Our target was the chloroplast protein inactive shikimate kinase like 1, from flowering plants: MAITSTALHFSNLQFQFQASSSWNFNPQLSNSLSALSYKPNFQILRTQFPKPLCLASNGTDSASRVAVLDPSLAVKKKAMDIAPGLKGTSIFLVGMNSSMKTSLGKLLADALRYYYFDSDSLVEEAAAGKFGAKSFKESDEEGFRVSETEVLKQLSSMGRLVVCAGDGAVQSSTNLALLRHGISIWIEVPLEMVARGEMEDQMQLAVTDSVSDSEVDQVLTQLASLYEKMRGGYGTADATVSLQKIAYKLGYDDLNAVTAEDMTLEVLKEIEKLTRVKRMMEEAAKPF

We started from this minibinder of 63 residues: PSRPVRELADEFGLDDEERQIFYALFRIFRAYGIYLGLITPENAESPASLSKFAAFFRKVFKR

A model of the two together, with the target as the first chain:
Amino acid sequence: MAITSTALHFSNLQFQFQASSSWNFNPQLSNSLSALSYKPNFQILRTQFPKPLCLASNGTDSASRVAVLDPSLAVKKKAMDIAPGLKGTSIFLVGMNSSMKTSLGKLLADALRYYYFDSDSLVEEAAAGKFGAKSFKESDEEGFRVSETEVLKQLSSMGRLVVCAGDGAVQSSTNLALLRHGISIWIEVPLEMVARGEMEDQMQLAVTDSVSDSEVDQVLTQLASLYEKMRGGYGTADATVSLQKIAYKLGYDDLNAVTAEDMTLEVLKEIEKLTRVKRMMEEAAKPF
Amino acid sequence: PSRPVRELADEFGLDDEERQIFYALFRIFRAYGIYLGLITPENAESPASLSKFAAFFRKVFKR
């Protein structure tokens, strides 16, 4: 197994795939101002009363102060700060499929001025109509896995992408090798939130509270089985961003109070650390 | 890439970077079409196949 002795994949070679040109083509902030919209579904989830956010009087980190007042702007400012050091390196998001991973991926791409793709969506859209009412994955899992690898193969050779990988992508050693062409981040979301999000999407038709605990438990059992199979592969990511740890750090009693902006800001901080480590390793490898 | 694919990219008005994304997505779409038996290597760039790819591209590519 290619991953048994190697803990992390932030070798200089991975970052060098993307170091061909400057990326100072994003001068305007016009999209950032128009992107002040909250995701409406998060408004419903924020009815809980977390600890008051204190106005930070002791910090001079402008991204941290802006995060208290306007989280969406804080994300954009942090992304602008780190983008030069990132040099167009593509970002791969791994982990259980969730609306949070998707929302984070889109916010991250927008903030970095990268292009966004969802691997599963590419596979399913390319096969649209072939399998009638069933998805490609449900109809031909082996073919889905081959197609998933082809998506990652084509996209991993490119820069300036944010790619959400499918929740099963990491079971392939080929896919794990392809993810090393960029930075991979494990987006860790509690399985109960994953389960409830899927069921709420299926109940789009009526605002009912009729999702039974038995139905949630069945979905959660299936998700737990998938998670146990995949968590070893998720753990090979270059960094992990955990919703639960962010909630604890921010003092939230309710995990639903964590926003996609909170998660994205932490991803950007992890990316900054990873690029800083790469720079340090390059300096240590110089002959002088 | 072949001339029919380049000309289709021209119709979308893509810059150099977007064009490379377009070509990557075409290679993905072609590989799927062949795997699923929807196209052959010989007809993958036919007008009918490129029309289907154009629809796919519009769905998955957002600026």
């Amino acid at each position: 197994m290619a991953i048994t002795s190697t803990a992390l994949h932030f070798s200089n070679l991975q970052f060098q795939f993307q170091a061909s040109s400057s990326w100072n083509f994003n001068p305007q902030l016009s999209n950032s101002l128009s992107a002040l919209s909250y995701k409406p579904n998060f408004q419903i989830l924020r009815t809980q009363f977390p600890k008051p956010l204190c106005l930070a009087s002791n910090g001079t980190d402008s991204a941290s102060r802006v995060a208290v007042l306007d989280p969406s702007l804080a994300v954009k400012k942090k992304a602008m700060d780190i983008a030069p050091g990132l040099k167009g390196t593509s970002i791969f998001l791994v982990g259980m499929n969730s609306s949070m991973k998707t929302s984070l991926g889109k916010l991250l791409a927008d903030a970095l001025r990268y292009y966004y793709f969802d691997s599963d969506s590419l596979v399913e859209e390319a096969a649209a109509g072939k399998f009638g009412a069933k998805s490609f994955k449900e109809s031909d899992e082996e073919g889905f896995r081959v197609s998933e690898t082809e998506v990652l193969k084509q996209l991993s050779s490119m820069g300036r992408l944010v790619v959400c990988a499918g929740d099963g992508a990491v079971q392939s050693s080929t896919n794990l090798a392809l993810l090393r062409h960029g930075i991979s981040i494990w987006i860790e979301v509690p399985l109960e939130m994953v389960a409830r999000g899927e069921m709420e999407d299926q109940m789009q038709l009526a605002v009912t509270d009729s999702v039974s605990d038995s139905e949630v438990d069945q979905v959660l059992t299936q998700l737990a089985s998938l998670y146990e199979k995949m968590r070893g592969g998720y753990g090979t990511a270059d960094a992990t961003v955990s919703l639960q740890k962010i909630a604890y750090k921010l003092g939230y009693d309710d995990l639903n109070a964590v926003t996609a902006e909170d998660m994205t800001l932490e991803v950007l901080k992890e990316i900054e650390k990873l690029t800083r480590v790469k720079r340090m390793m390059e300096e240590a490898a110089k002959p002088f | 890439p072949s001339r029919p694919v380049r000309e289709l990219a021209d119709e979308f008005g893509l810059d150099d970077e977007e064009r490379q994304i377009f070509y990557a997505l075409f290679r993905i779409f072609r590989a799927y079409g062949i795997y699923l038996g929807l196209i052959t290597p010989e007809n993958a760039e036919s007008p009918a196949s490129l029309s289907k790819f154009a629809a796919f591209f519009r769905k998955v590519f957002k600026r």

The site lay across two target helices and the strands beside them. The strands offered Tyr115 and Phe117, with Met158 and Arg160 on a nearby loop. One helix carried Leu122, Val123, Glu125 and Ala126, and the other Ser147, Glu150, Val151 and Gln154. So picture a largely hydrophobic surface with polar and charged groups set around it. The binder laid its second helix along this surface, and its third helix met the target around Glu125. Every structure and binding effect you will hear about was predicted by computer, and none was measured.

We began with L25F. Against the starting design, the predicted binding advantage went to the original. The binder's Leu25, in the second helix, had rested on the target's Phe117 and Leu122. Phenylalanine kept both and reached Leu155, while the binder's Ala24 picked up Met158. Those extra contacts don't explain a loss, though a rigid ring may have fitted less comfortably than leucine. Leu25 stayed.

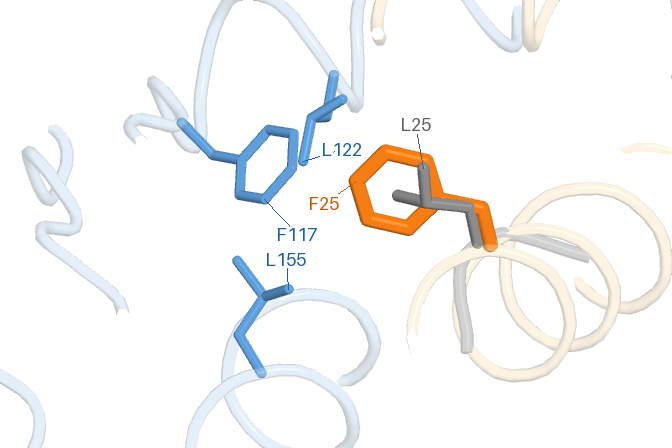
The L25F change beside the target's Phe117, Leu122 and Leu155, with the old side chain in gray, the new one in orange and the target's residues in blue. In every panel, a dashed line is a polar contact in that particular model; the text follows the consensus of the predictions, so the two can differ.

Round two was Y32W, which on its own appeared binding-neutral in the model. Further along the same binder helix, Tyr32 had lain against the target's Val123, Ala126 and Ser147, with a hydrogen bond to the serine's backbone. Tryptophan kept those neighbors, also hydrogen bonded to Ser147, and spread to Leu122 and Val151. There was evidently room for a larger ring but no clear reward, and the working design kept its tyrosine.

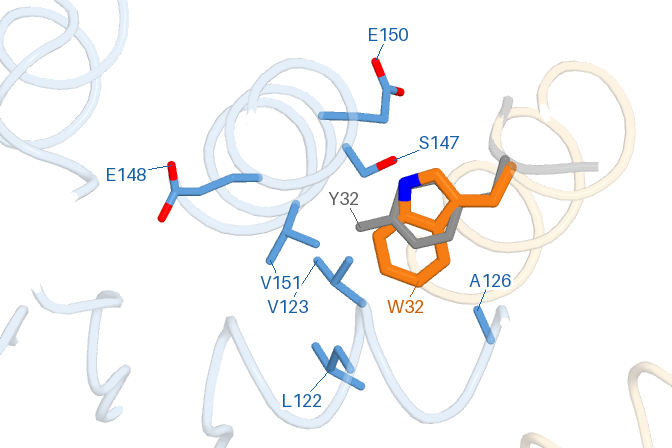
Y32W among target residues including Leu122, Val123, Ala126, Ser147 and Val151.

Next came F61V, and according to the structural model it decreased binding. The binder's Phe61, in the tail after the third helix, had leaned on the target's Tyr115. Valine met Phe117 instead, and the binder adopted a different pose. A short branched side chain presumably could not replace the contact between aromatic rings, although the new pose makes the cause hard to isolate. We kept Phe61.

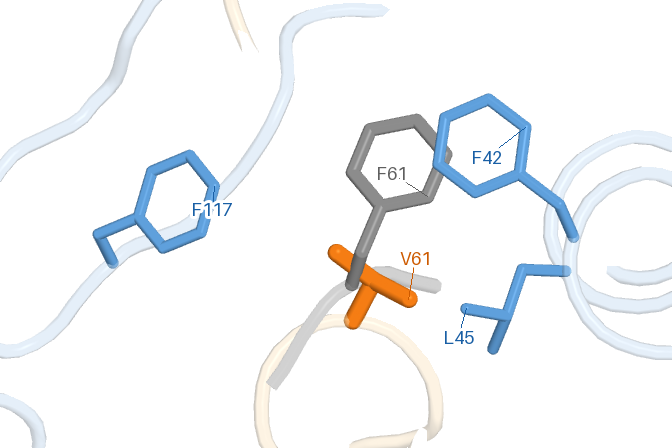
F61V with the target's Phe42, Leu45 and Phe117, the old binder superimposed on the new pose.

Following A31K, the complex showed essentially unchanged predicted binding. The binder's Ala31 had sat against the target's Glu150, and lysine added a salt bridge to that contact. Why would opposite charges bring no gain? Perhaps because both groups must give up some water, and a flexible lysine must give up some freedom, in order to pair. Alanine remained.

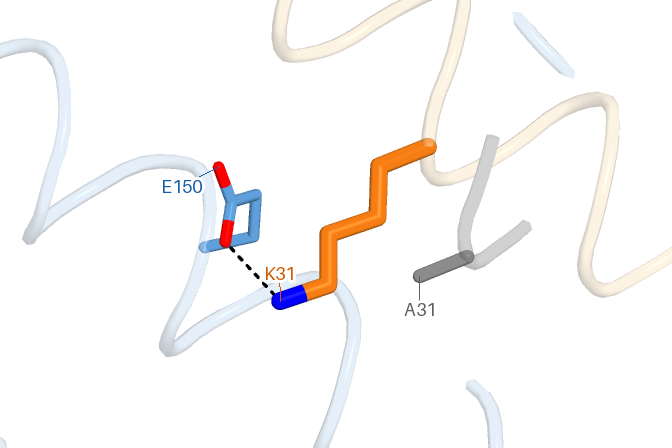
A31K next to the target's Glu150.

With F56A, predicted affinity sank far below the working design's. Phe56, on the binder's third helix, had covered the target's Glu125 and Ala126, whereas alanine only grazed Glu125. The pose shifted: the binder's Phe29 reached Glu125 and its Tyr32 reached Ala127, while its Leu36 lost the target's Phe131. Removing the ring probably took away a support that those adjustments could not replace, so Phe56 stayed.

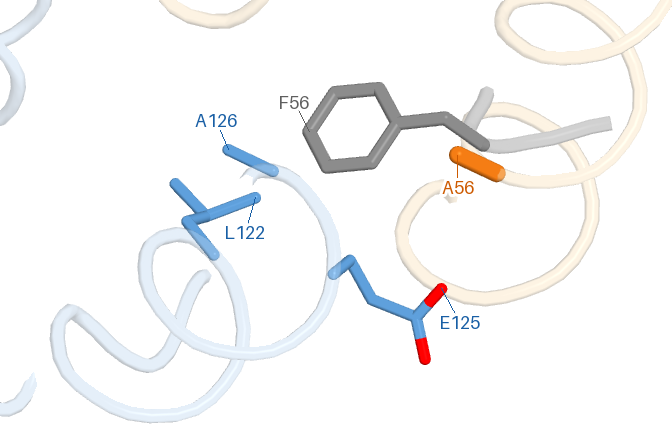
F56A facing the target's Leu122, Glu125 and Ala126.

Round six set I28Y against the working design, and the predicted binding advantage went to the variant. Ile28, in the middle of the binder's second helix, had touched the target's Val151 and Gln154. Tyrosine held on to those, extended to Val123, Ala126 and Glu150, and both contacted Ser147 and hydrogen bonded to it. The likely benefit was a ring long enough to span both target helices, with a polar tip that found a partner.

The pose shifted as well. The binder's Ala24 gained Met158, its Tyr32 left Val123, and its Tyr35 traded Gly143 and a hydrogen bond to Asp140 for contact with Val146. I28Y became part of the working design.

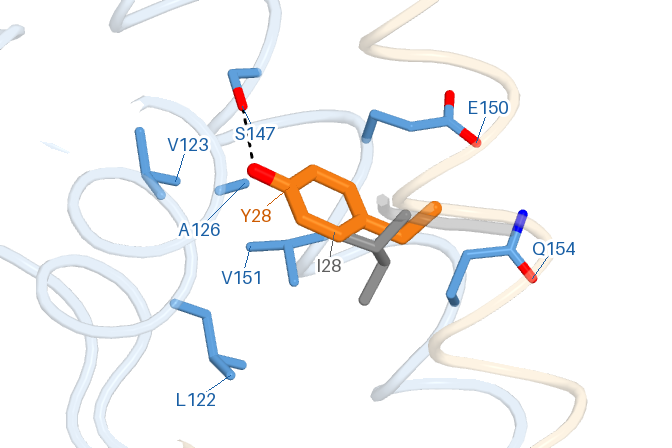
I28Y among target residues including Val123, Ala126, Ser147, Glu150, Val151 and Gln154.

Then came E18R, which by itself appeared to make no difference to computed binding. Near the start of the binder's second helix, Glu18 had by now both a contact and a hydrogen bond with the target's Tyr115. Arginine kept the contact, and the binder's neighboring Glu17 formed a hydrogen bond to the tyrosine instead. Even reversing the charge seemed to matter little here, and we stayed with glutamate.

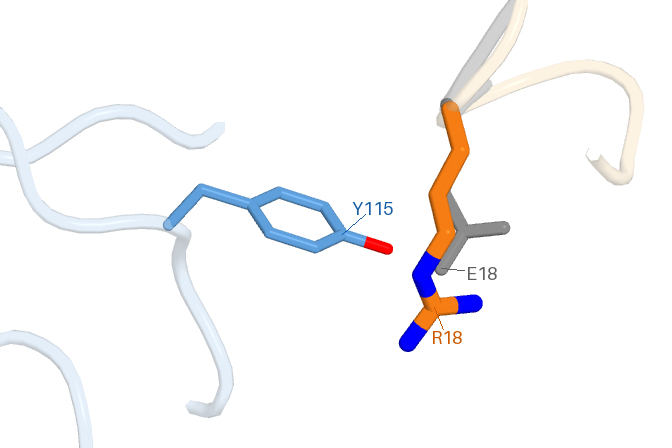
E18R beside the target's Tyr115.

Round eight, V60L, weakened binding according to the model. At the end of the binder's third helix, Val60 had nestled against the target's Leu122 and Glu125. Leucine retained only Leu122, and as the pose moved, the binder's Ile21 lost Leu161 and its Phe61 lost Tyr115. The longer side chain may have pushed this end of the binder out of place. Val60 was retained.

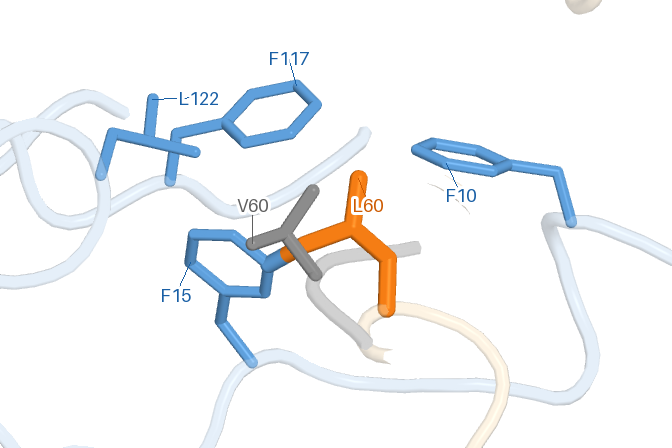
V60L with the target's Phe10, Phe15, Phe117 and Leu122, the old binder overlaid on the new pose.

After Y28H, the complex showed severely impaired predicted binding. The binder's Tyr28 had stretched between the target helices and hydrogen bonded to Ser147. Histidine kept only Val151 and made a hydrogen bond to the backbone of Leu122. The pose shifted, bringing the binder's Tyr35 onto Gly143 and its Leu36 onto Ala127. A smaller, more polar ring apparently supplied neither tyrosine's reach nor isoleucine's hydrophobic surface. Tyr28 stayed.

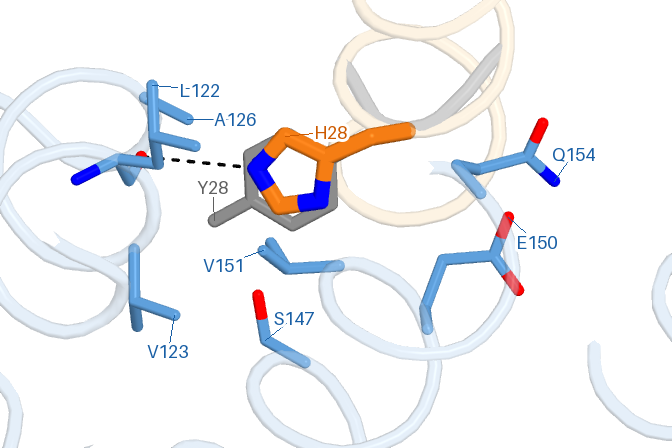
Y28H amid target residues including Leu122, Ser147 and Val151, with the old binder superimposed on the new pose.

Round ten returned to F56A, now alongside Tyr28, and the variant's expected affinity fell far below the working design's. In this setting the binder's Phe56 had rested on the target's Leu122, Glu125 and Ala126. With alanine, the model could not place the binder reliably, so there were no new contacts to interpret. Tyr28 evidently could not make up for the missing ring, and we again kept Phe56.

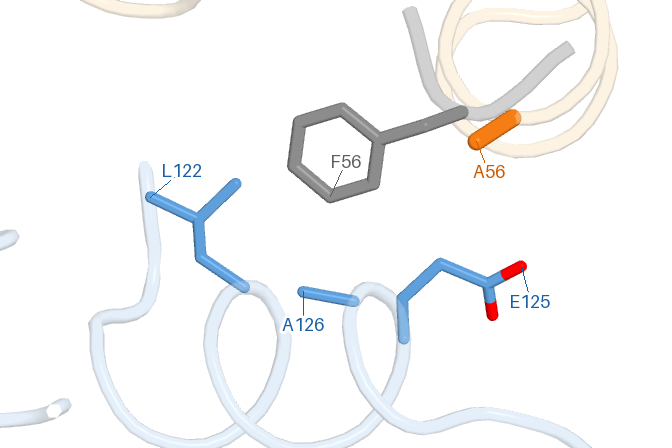
F56A near the target's Leu122, Glu125 and Ala126, with the variant placed on the earlier design's pose.

Next we compared Y32I with the working design, and predicted binding favored the variant. By this point the binder's Tyr32 lay against the target's Ala126, Ala127 and Phe136. Isoleucine touched only Ser147, but look at its neighbors. The binder's Tyr35 regained Gly143, and its Leu36 settled on Phe136 and made a backbone hydrogen bond to Lys130.

One reading is that, with Tyr28 a helical turn away, a smaller side chain let this end of the helix seat better. Remember that tryptophan had been tolerated here beside Ile28, so the preference may depend on the neighbor. Y32I joined I28Y in the working design.

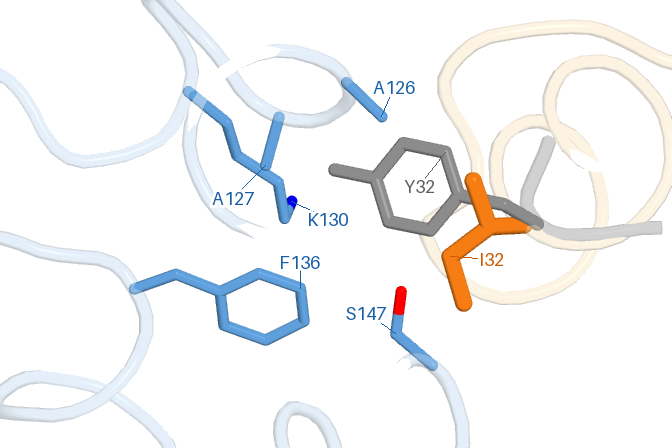
Y32I with the target's Ala126, Ala127, Lys130, Phe136 and Ser147.

Round twelve was Y35V, which taken alone appeared neutral for predicted binding. Tyr35, toward the far end of the binder's second helix, had lain over the target's Gly143 and Val146. Valine only brushed Val146. Since losing the ring cost so little, those contacts were probably peripheral. With nothing gained either, Tyr35 remained.

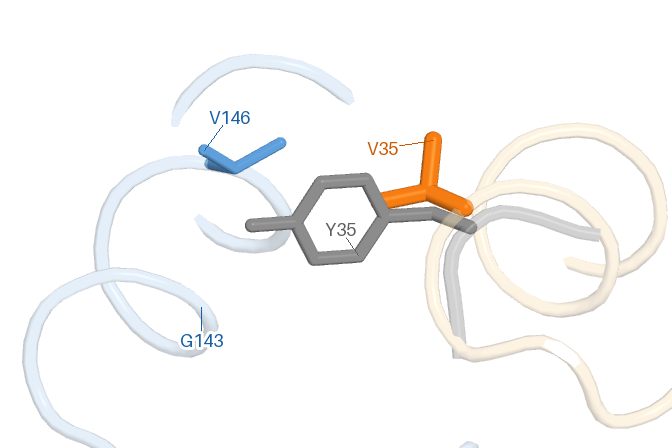
Y35V beside the target's Gly143 and Val146.

We then tried A31N, and the model left binding about where it was. Like the binder's Ala31, asparagine touched the target's Glu150, and it added a hydrogen bond. Elsewhere, the binder's Arg27 gained packing against Gln154, while its Phe56 lost Leu122. As with lysine, a polar partner for this glutamate may have done little more than replace water. We kept alanine.

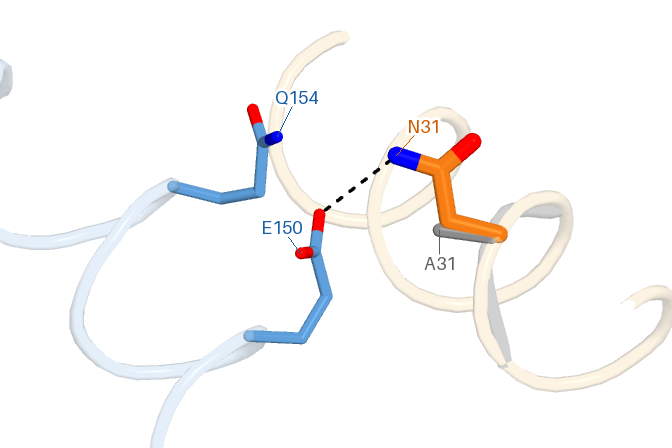
A31N with the target's Glu150 and Gln154, the old binder overlaid on the new pose.

Following F29V, the complex showed no real difference in computed binding. Phe29, on the binder's second helix, had rested on the target's Ala126. Valine scarcely reached it, and the binder's Phe56 again slipped off Leu122. The ring at 29 seemed to contribute little at the interface, though the working design retained it.

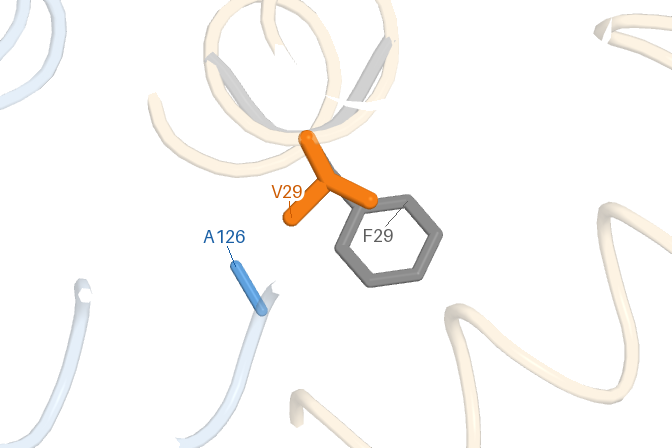
F29V next to the target's Ala126.

With E18V, predicted affinity stayed roughly level with the working design's. Valine kept the contact that the binder's Glu18 had made with the target's Tyr115, but could not form its hydrogen bond. Acidic, basic and hydrophobic side chains had now fared alike here, suggesting that this hydrogen bond was dispensable. Glu18 stayed.

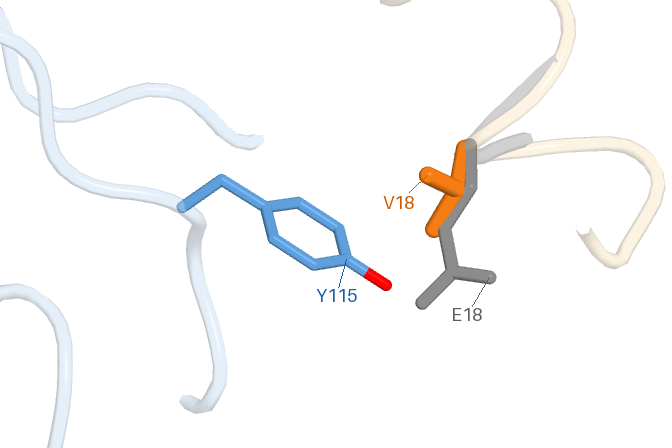
E18V against the target's Tyr115.

The best design overall therefore carried I28Y+Y32I. Its predicted binding was far better than the starting design's, and its interface was modelled with confidence. Here is its sequence: PSRPVRELADEFGLDDEERQIFYALFRYFRAIGIYLGLITPENAESPASLSKFAAFFRKVFKR

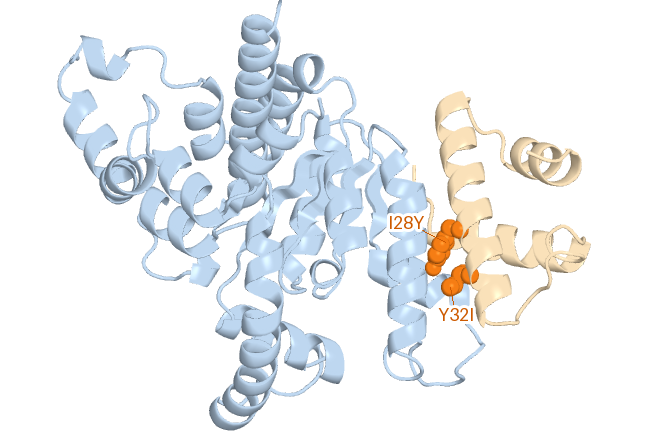
The whole final complex, with the target in pale blue, the binder in pale orange and the side chains changed by I28Y+Y32I as orange spheres.

So what did this target want from a binder? The predictions favored two aromatic anchors: a tyrosine at binder position 28, spanning the target's helices and hydrogen bonding to Ser147, and a phenylalanine at 56, covering Leu122, Glu125 and Ala126. Beside Tyr28, they preferred a compact hydrophobic isoleucine at 32. Around the target's Tyr115, Phe117 and Leu122, they favored the binder's Leu25, Val60 and Phe61, where matching shape seemed to count for more than simply being hydrophobic.

The binder's Ile21 also lay on the hydrophobic patch around Phe117, and its Glu17 and Lys59 formed salt bridges with the target's Arg160 and Glu125, but their importance went untested. Binder positions 18, 29, 31 and 35 tolerated the changes we tried, and extra polar bonds to the target's Glu150 earned no clear benefit. What the predictions told us to avoid was extra bulk at 25 or 60, valine in place of the ring at 61 and, above all, histidine at 28 or alanine at 56.